Variants of a minibinder against ribonuclease HII

The target was ribonuclease HII from Pseudomonadota: MQGTESTHPSDRVVGIDEAGRGSLAGPVIAAAVVLHPVKTIAGLQDSKKLSPKRREDLFSEITSKAVFWAIGRASAGEIDRLNIHQATLLAMSRAWKSVPFPVEQVLVDGLHCPELEAPCKAIVQGDRSVPVISAASILAKVTRDAEMRAYHADYPEYGFDRHKGYPTAHHLDALHAHGPSDLHRKSYGPVRDALAVRPQHPEGRNPSSAGLQPPLP

The starting binder had 66 residues: MKAIKDMTDEERTKEFIAEALYVGNWFLKSIKQNGKVKKDDAELLARKMKYMKRILAYLFPKEFGD

Predicted starting complex, target first:
Amino acid sequence: MQGTESTHPSDRVVGIDEAGRGSLAGPVIAAAVVLHPVKTIAGLQDSKKLSPKRREDLFSEITSKAVFWAIGRASAGEIDRLNIHQATLLAMSRAWKSVPFPVEQVLVDGLHCPELEAPCKAIVQGDRSVPVISAASILAKVTRDAEMRAYHADYPEYGFDRHKGYPTAHHLDALHAHGPSDLHRKSYGPVRDALAVRPQHPEGRNPSSAGLQPPLP
Amino acid sequence: MKAIKDMTDEERTKEFIAEALYVGNWFLKSIKQNGKVKKDDAELLARKMKYMKRILAYLFPKEFGD
Repeated sequence: MQGTESTHPSDRVVGIDEAGRGSLAGPVIAAAVVLHPVKTIAGLQDSKKLSPKRREDLFSEITSKAVFWAIGRASAGEIDRLNIHQATLLAMSRAWKSVPFPVEQVLVDGLHCPELEAPCKAIVQGDRSVPVISAASILAKVTRDAEMRAYHADYPEYGFDRHKGYPTAHHLDALHAHGPSDLHRKSYGPVRDALAVRPQHPEGRNPSSAGLQPPLP
Repeated sequence: MKAIKDMTDEERTKEFIAEALYVGNWFLKSIKQNGKVKKDDAELLARKMKYMKRILAYLFPKEFGD
């Protein structure tokens, strides 16, 4: 019983990972990947140590060589309605549903599998130890970074092209100065606090009714 | 993974269909990206075709069993 077993069992394995859970704005993005069994991709297990340029080079290599890949998203509104944990599972499920063939195994980064109709294993730090999950991690990260850079054109005041929505000092200052945008996750602490700004002096009236909108000149 | 000889015919049928869908999706993607059949993809296709033919030999030994 040879040849068949060496070419068969690992080919129909999907890796899933997400990006953007800690960001104050934009979607959480998941990727599902099926790697080519022969066209190997070097350096996947070290993906967290990659420069942005190397990560983009690997993105191009993965999308060229993979048997299949897909992206799933959950919006800021969905994150607010559900919570980040459930929205992440939703994004993963959406990426999974794009897979156009039966699979033998789904391997998901982290602690929890989404609901899906295939055998699934959640692997803690799988993006470090499992090449197909590492590939998914790269696709999710590069895709999300590109989307946040594109949002910068429409919302230039927040700095999305640099911080990708993460709570840097620059981003928090922009939230204070301009208030949250439609992209902001209103359930997140810093964003909720910016929405709920009240007078610092509780004298029984708002110091400026015209300033109930974000503090813009 | 089970060897083909150890599968039921229902399992063999499911395996054949899964492989056919996998190969079809992958091959179409490769042609769309490259505009031609590349050698590495042809070699993988040939191996998958041998595997699928072996499944058929178990399902239909008179027709495919040689």

All structures and effects on binding described here were computed by prediction, and none was measured in a laboratory.

The binder was first changed by Glu15Trp/Ala18Tyr/Leu44Tyr, and predicted binding was impaired. In the starting design, Glu15 formed a salt bridge with target Arg12, Ala18 lay against target Arg12 and Pro102, and Leu44 against target His36 and Pro37. The variant could not be placed reliably, so crowding by the aromatic rings is only a possible explanation. The starting design remained the parent, the best design so far and the basis of the next variant.

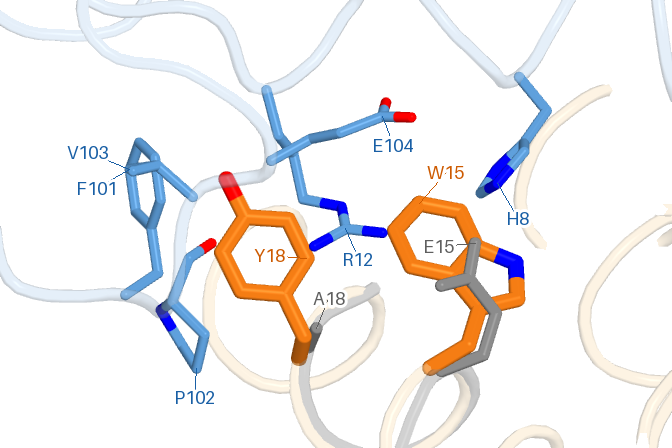
Ala18Tyr and Glu15Trp laid onto the parent's pose, with old side chains gray, new ones orange, and target residues including Arg12 and Pro102 blue. Only one of the repeated predictions is pictured each time, with dashes for its possible hydrogen bonds; the discussion ignores those that don't recur across predictions.

Trp26Val, in the binder's first helix, was predicted to favor binding greatly. Tryptophan had touched target His36 and Val67 and hydrogen-bonded to the histidine. Valine kept only the Val67 contact, but binder Asn25 and Gln33 gained hydrogen bonds to the target backbone at Val67 and Ser64, respectively. The smaller side chain probably let the helix settle better against the target. This variant became the parent.

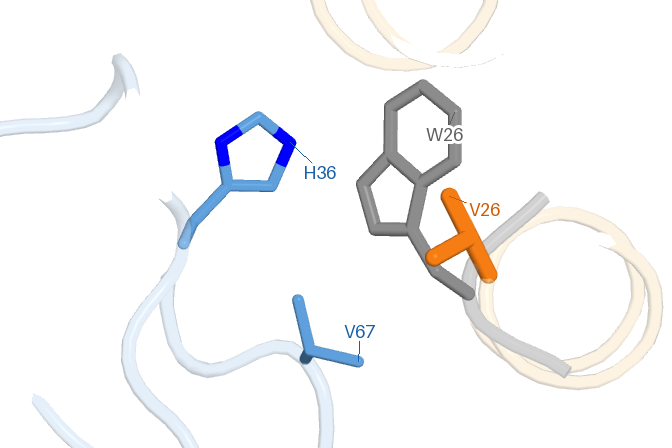
Trp26Val beside target His36 and Val67.

As for Ile4Ser/Glu19Gln/Leu44Tyr, the binder ended up with far worse predicted binding. Ile4 had no stable contact, but glutamine removed the charge that Glu19 had paired with target Arg12, and tyrosine added bulk where Leu44 had met target His36 and Pro37. Either could have mattered, though no dependable pose emerged to show how.

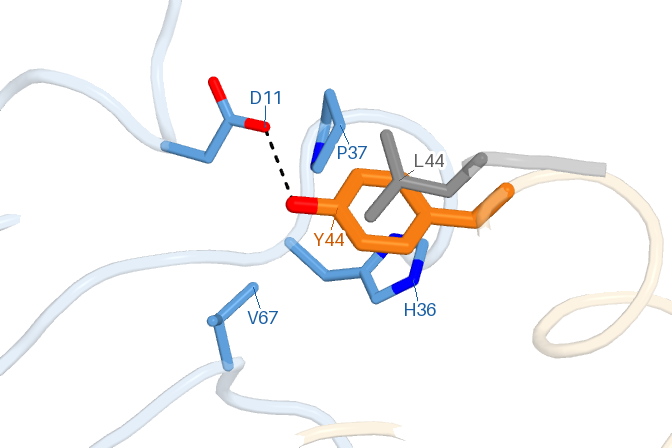
Leu44Tyr with target Asp11, His36, Pro37 and Val67.

Relative to the parent, Lys29Gln/Lys48Tyr/Tyr51Gln was predicted to disfavor complex formation strongly. Lys29 had hydrogen-bonded to the target backbone at Thr63, Ser64 and Ala66, Lys48 had formed a salt bridge with target Asp11, and Tyr51 had rested on target Thr7. The variant's position was uncertain, but losing the lysines plausibly removed an anchor from each helix.

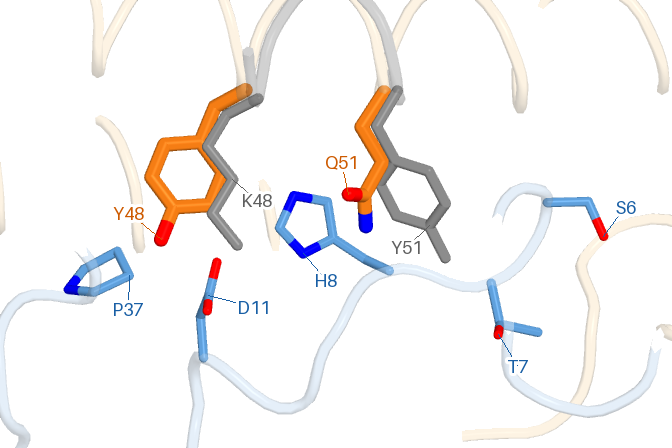
Lys48Tyr and Tyr51Gln overlaid on the parent's pose, near target Thr7, His8 and Asp11.

With Ile4Val/Asn25Thr/Gln33Glu, the modelled complex seemed more tightly bound. Thr25 gave up asparagine's hydrogen bond to the backbone of target Val67 and added target Phe68 to its packing against Pro100 and Phe101. Glu33 lost the bond to target Ser64, Val4 made no lasting contact, and binder Asp40 gained contact with target Val38. Threonine's methyl group may suit that aromatic patch, although its effect was not isolated. All three replacements were carried forward.

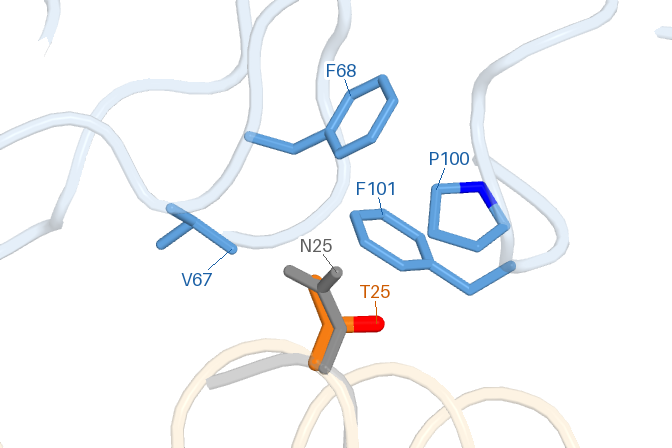
Asn25Thr among target Val67, Phe68, Pro100 and Phe101.

As a variant of this parent, Ala18Gly/Asp40Asn/Arg47Lys was predicted to be a much weaker binder. Gly18 only grazed target Arg12 and Pro102, where alanine had packed. Asn40 still lay against target Val38 and Lys39, while Lys47 lost arginine's marginal contacts. Glycine's missing methyl group and low helix propensity are likely costs, as is the loss of a negative charge beside target Lys39.

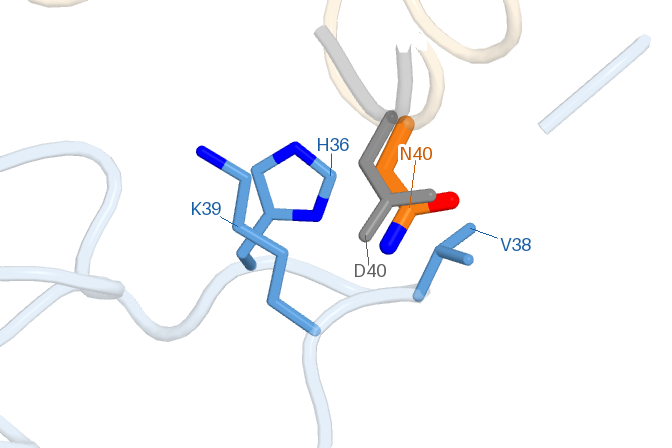
Asp40Asn beside target His36, Val38 and Lys39.

The binder was next changed by Val4Leu/Ser30Glu/Asp41Thr, and a large impairment of computed binding followed. Thr41 kept the hydrogen bond to target His36 but lost aspartate's salt bridge to target Lys39, which paired with binder Glu30 instead. Leu4 merely brushed target Glu5. Binder Ala18 and Asp40 lost their packing on target Arg12 and Lys39, respectively, suggesting that the relocated salt bridge did not preserve the fit.

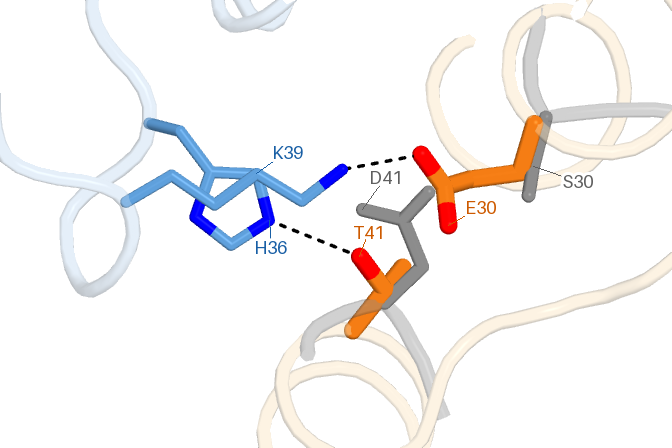
Asp41Thr and Ser30Glu with target His36 and Lys39.

Ala18Leu/Leu21Gly/Arg54Leu, within the binder's helices, was predicted to disfavor binding heavily. Ala18 had fitted against target Arg12 and Pro102, and Leu21 against target Phe101, whereas Arg54 had no regular partner. With no trustworthy pose, one can only infer that leucine crowded position 18 or that glycine stripped away hydrophobic packing and loosened the helix.

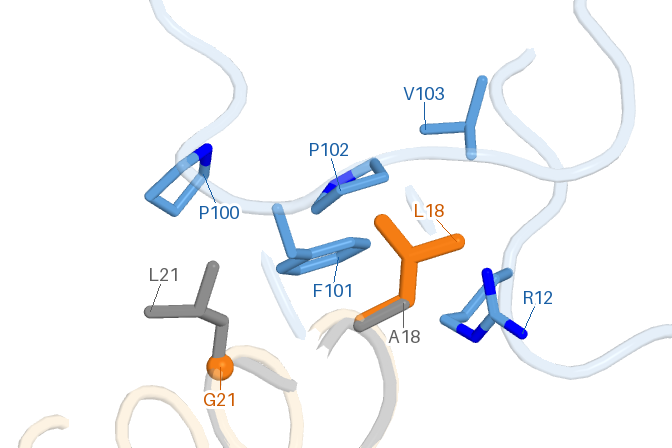
Ala18Leu and Leu21Gly superimposed on the parent's pose, near target Arg12, Phe101 and Pro102.

As for Lys2Tyr/Glu33Tyr/Arg47Tyr, the variant was expected to bind far worse. It adopted a different pose. Tyr47 occupied target Phe68, Pro100 and Phe101, the patch previously held by binder Thr25, while Tyr2 met target Ser64 and Tyr33 found no consistent partner. The new aromatic contacts apparently did not make up for the arrangement they displaced.

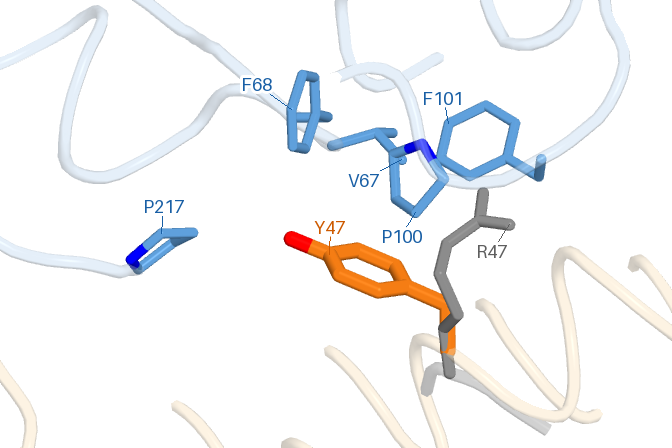
Arg47Tyr with the parent laid onto the new pose, near target Phe68, Pro100 and Phe101.

Compared with the parent, Met1Leu/Glu33Gln/Lys38Asp was predicted to favor complex formation. The restored Gln33 packed against target Ser64 and hydrogen-bonded to its backbone and side chain. Asp38, in the loop between the binder's helices, formed a salt bridge with target Lys39, which the former lysine may have repelled. Leu1 touched the target more lightly than methionine had. The polar gains offer a likely explanation, though their shares are unknown, and this variant became the parent.

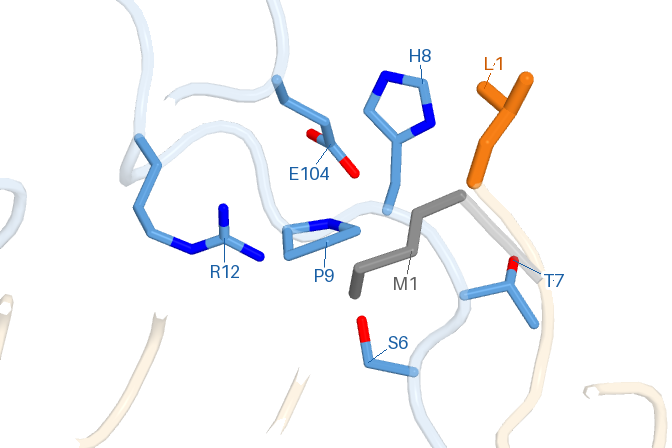
Met1Leu near target Thr7, His8, Pro9 and Glu104.

With Leu44Gln, the predicted complex seemed more loosely bound. Glutamine retained the second helix's packing against target His36 and Pro37 and even added a hydrogen bond to His36, so the contacts alone do not explain the decline. Removing water from a polar amide may have cost more than the bond returned.

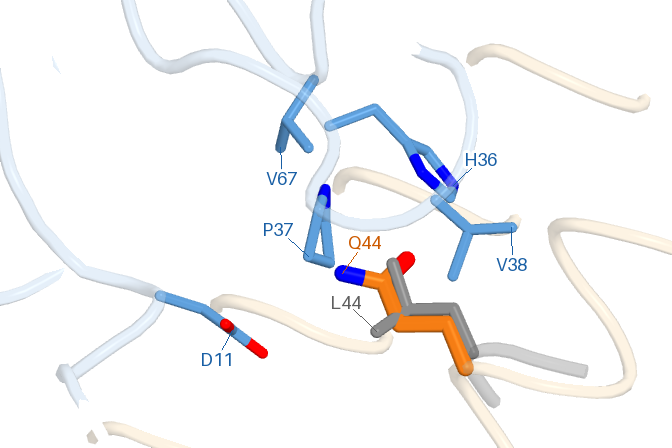
Leu44Gln beside target His36, Pro37 and Val38.

The variant Lys2Tyr/Arg47Tyr/Lys48Asn was computed to be a far weaker binder than its parent. Lys2 and Arg47 had contributed little contact, whereas Lys48 had packed against target Asp11 and paired with its charge. Short, neutral asparagine cannot form that salt bridge, but the variant had no reliable placement, and the tyrosines may also have contributed.

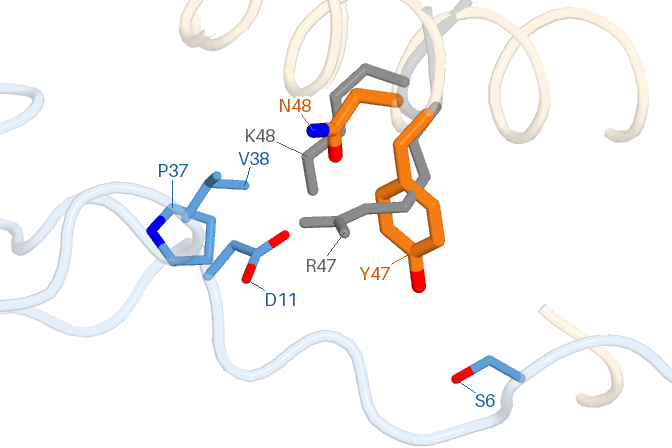
Arg47Tyr and Lys48Asn set onto the parent's pose, near target Asp11, Pro37 and Val38.

The binder was changed by Glu19Pro alone, and predicted binding was severely impaired. The salt bridge from position 19 to target Arg12 disappeared, along with the contacts of binder Glu15 and Ala18 with that arginine. Even distant binder Gln33 lost its packing on target Ser64. Proline lacks the backbone hydrogen that a helix needs, so distortion probably compounded the loss of charge.

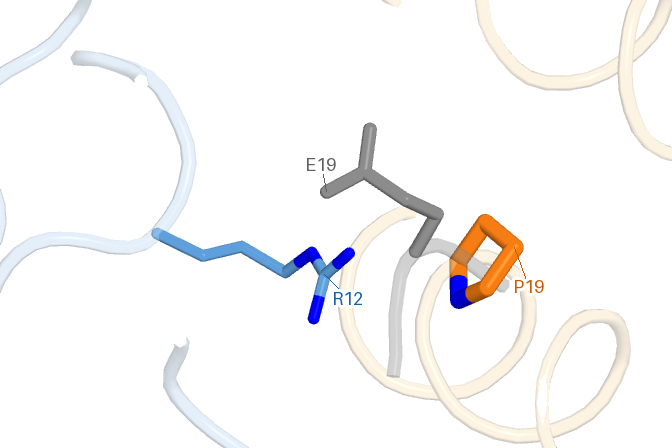
Glu19Pro with target Arg12.

Asp40Glu/Lys48Asn/Arg54Tyr, in the binder's second helix, strongly disfavored modelled binding. In the parent, Asp40 lay against target Val38 and Lys39, while Lys48 and Arg54 formed salt bridges with target Asp11 and Glu5, respectively. No convincing pose was obtained, but removing both positive charges plausibly weakened attraction to these acidic residues.

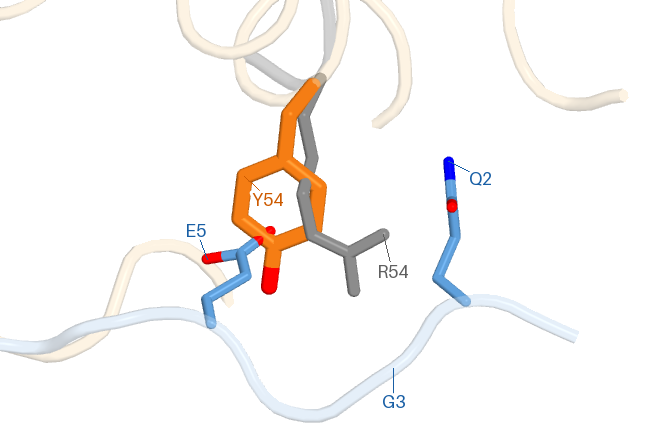
Arg54Tyr overlaid on the parent's pose, beside target Gln2, Gly3 and Glu5.

As for Leu1Tyr, the binder was predicted to bind about as well as before. Leucine had skimmed target His8 and Glu104, and tyrosine packed against His8. A contact at a probably mobile chain end seemed to be worth little, and the parent kept Leu1.

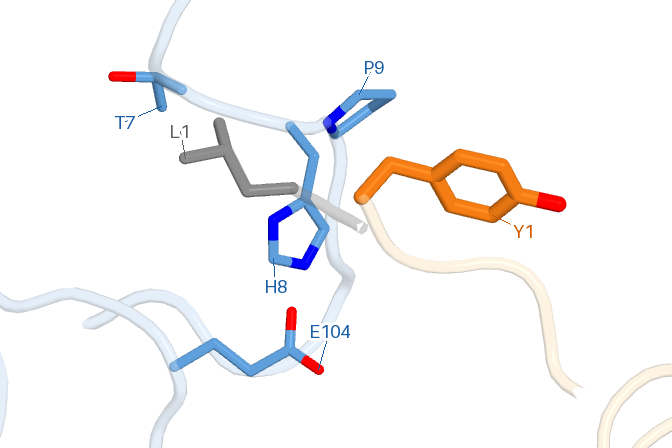
Leu1Tyr near target Thr7, His8, Pro9 and Glu104.

Relative to the parent, Asp41Trp/Glu43Ser/Arg54Lys was expected to disfavor complex formation greatly. Asp41 had linked target His36 and Lys39, Glu43 had rested on target Val38, and Arg54 had engaged target Gln2 and Glu5. Bulky, uncharged tryptophan is a poor chemical substitute for aspartate, though the uncertain pose and accompanying replacements leave the cause open.

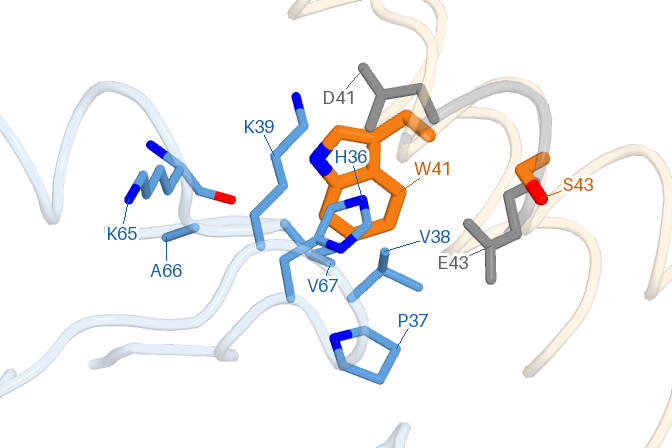
Asp41Trp and Glu43Ser laid onto the parent's pose, near target His36, Val38 and Lys39.

With Tyr22Gln/Thr25Gln/Gln33Leu, the computed complex seemed much more loosely bound. Tyr22 had spanned target Asp11, Arg12, Val67 and Phe101, whereas Gln22 packed only on Phe101 and hydrogen-bonded to the Asp11 backbone. Gln25 lost target Pro100, and Leu33 touched target Ser64 without hydrogen bonding. Binder Ala18 and Lys48 also lost packing. Polar and nonpolar side chains had apparently each been put where the other kind fitted better.

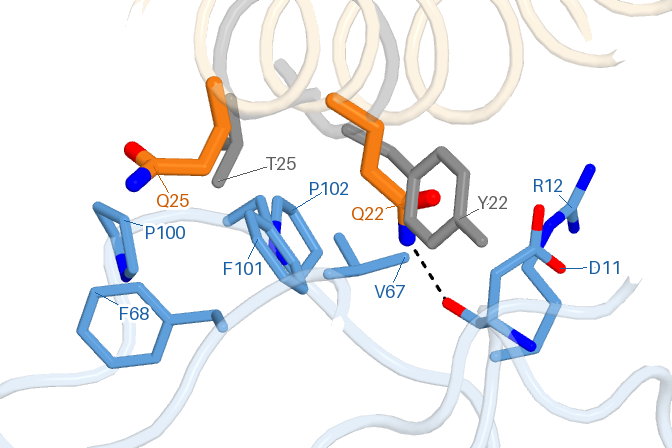
Tyr22Gln and Thr25Gln among target Asp11, Arg12, Val67, Phe68, Pro100 and Phe101.

As a variant of the parent, Leu1His/Thr25Ile/Lys29Ile was a far weaker binder in the prediction. Leu1 had been peripheral, Thr25 had sat on target Phe68, Pro100 and Phe101, and Lys29 had bonded to the target backbone at Thr63, Ser64 and Ala66. An amine suits the exposed carbonyls at such a helix end, and isoleucine offers no substitute. This explanation is tentative because the variant's placement was unresolved.

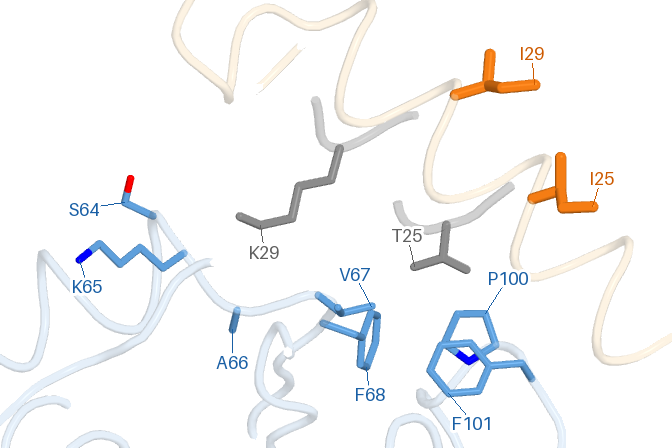
Lys29Ile and Thr25Ile superimposed on the parent's pose, near target Ser64, Ala66, Phe68 and Phe101.

The best design overall carried Met1Leu/Ile4Val/Asn25Thr/Trp26Val/Lys38Asp, with a confidently modelled interface and far better predicted binding than the start: LKAVKDMTDEERTKEFIAEALYVGTVFLKSIKQNGKVDKDDAELLARKMKYMKRILAYLFPKEFGD

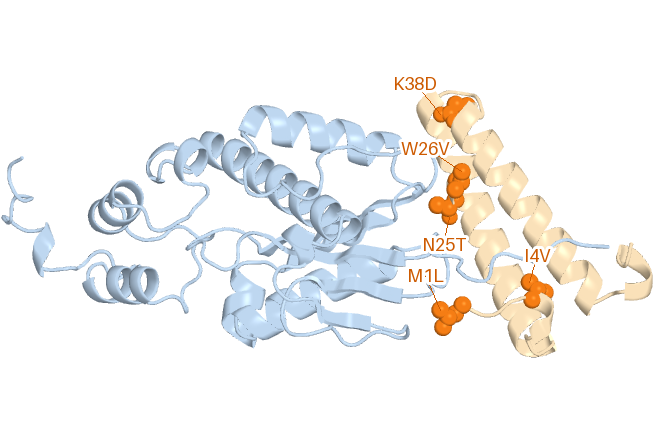
The whole final complex, with the target pale blue, the binder pale orange and side chains that differ from the start as orange spheres.

The predictions favor a first helix that fits closely against target Val67, Phe68 and Pro100 to Pro102, using Leu21 and Tyr22 alongside compact Ala18, Thr25 and Val26. Valine in place of tryptophan at 26 was the only gain traced to a single replacement. Around this core, they favor binder Glu15 and Glu19 facing target Arg12, and binder Lys29 and Gln33 hydrogen-bonding to the target helix end around Ser64. In the loop and second helix, they favor Asp38, Asp40 and Asp41 near target Lys39, nonpolar Leu44 on target His36 and Pro37, and basic Lys48 and Arg54 opposite target Asp11 and Glu5. Most of these preferences rest on contacts and grouped replacements, and binder position 1 appeared tolerant.

The clearest things to avoid are proline at binder position 19, glutamine at 44 and tryptophan at 26. Less directly, the predictions argue against glycine in the first helix, added bulk at 18, 41, 44 or 47, and the removal of charges that pair with the target.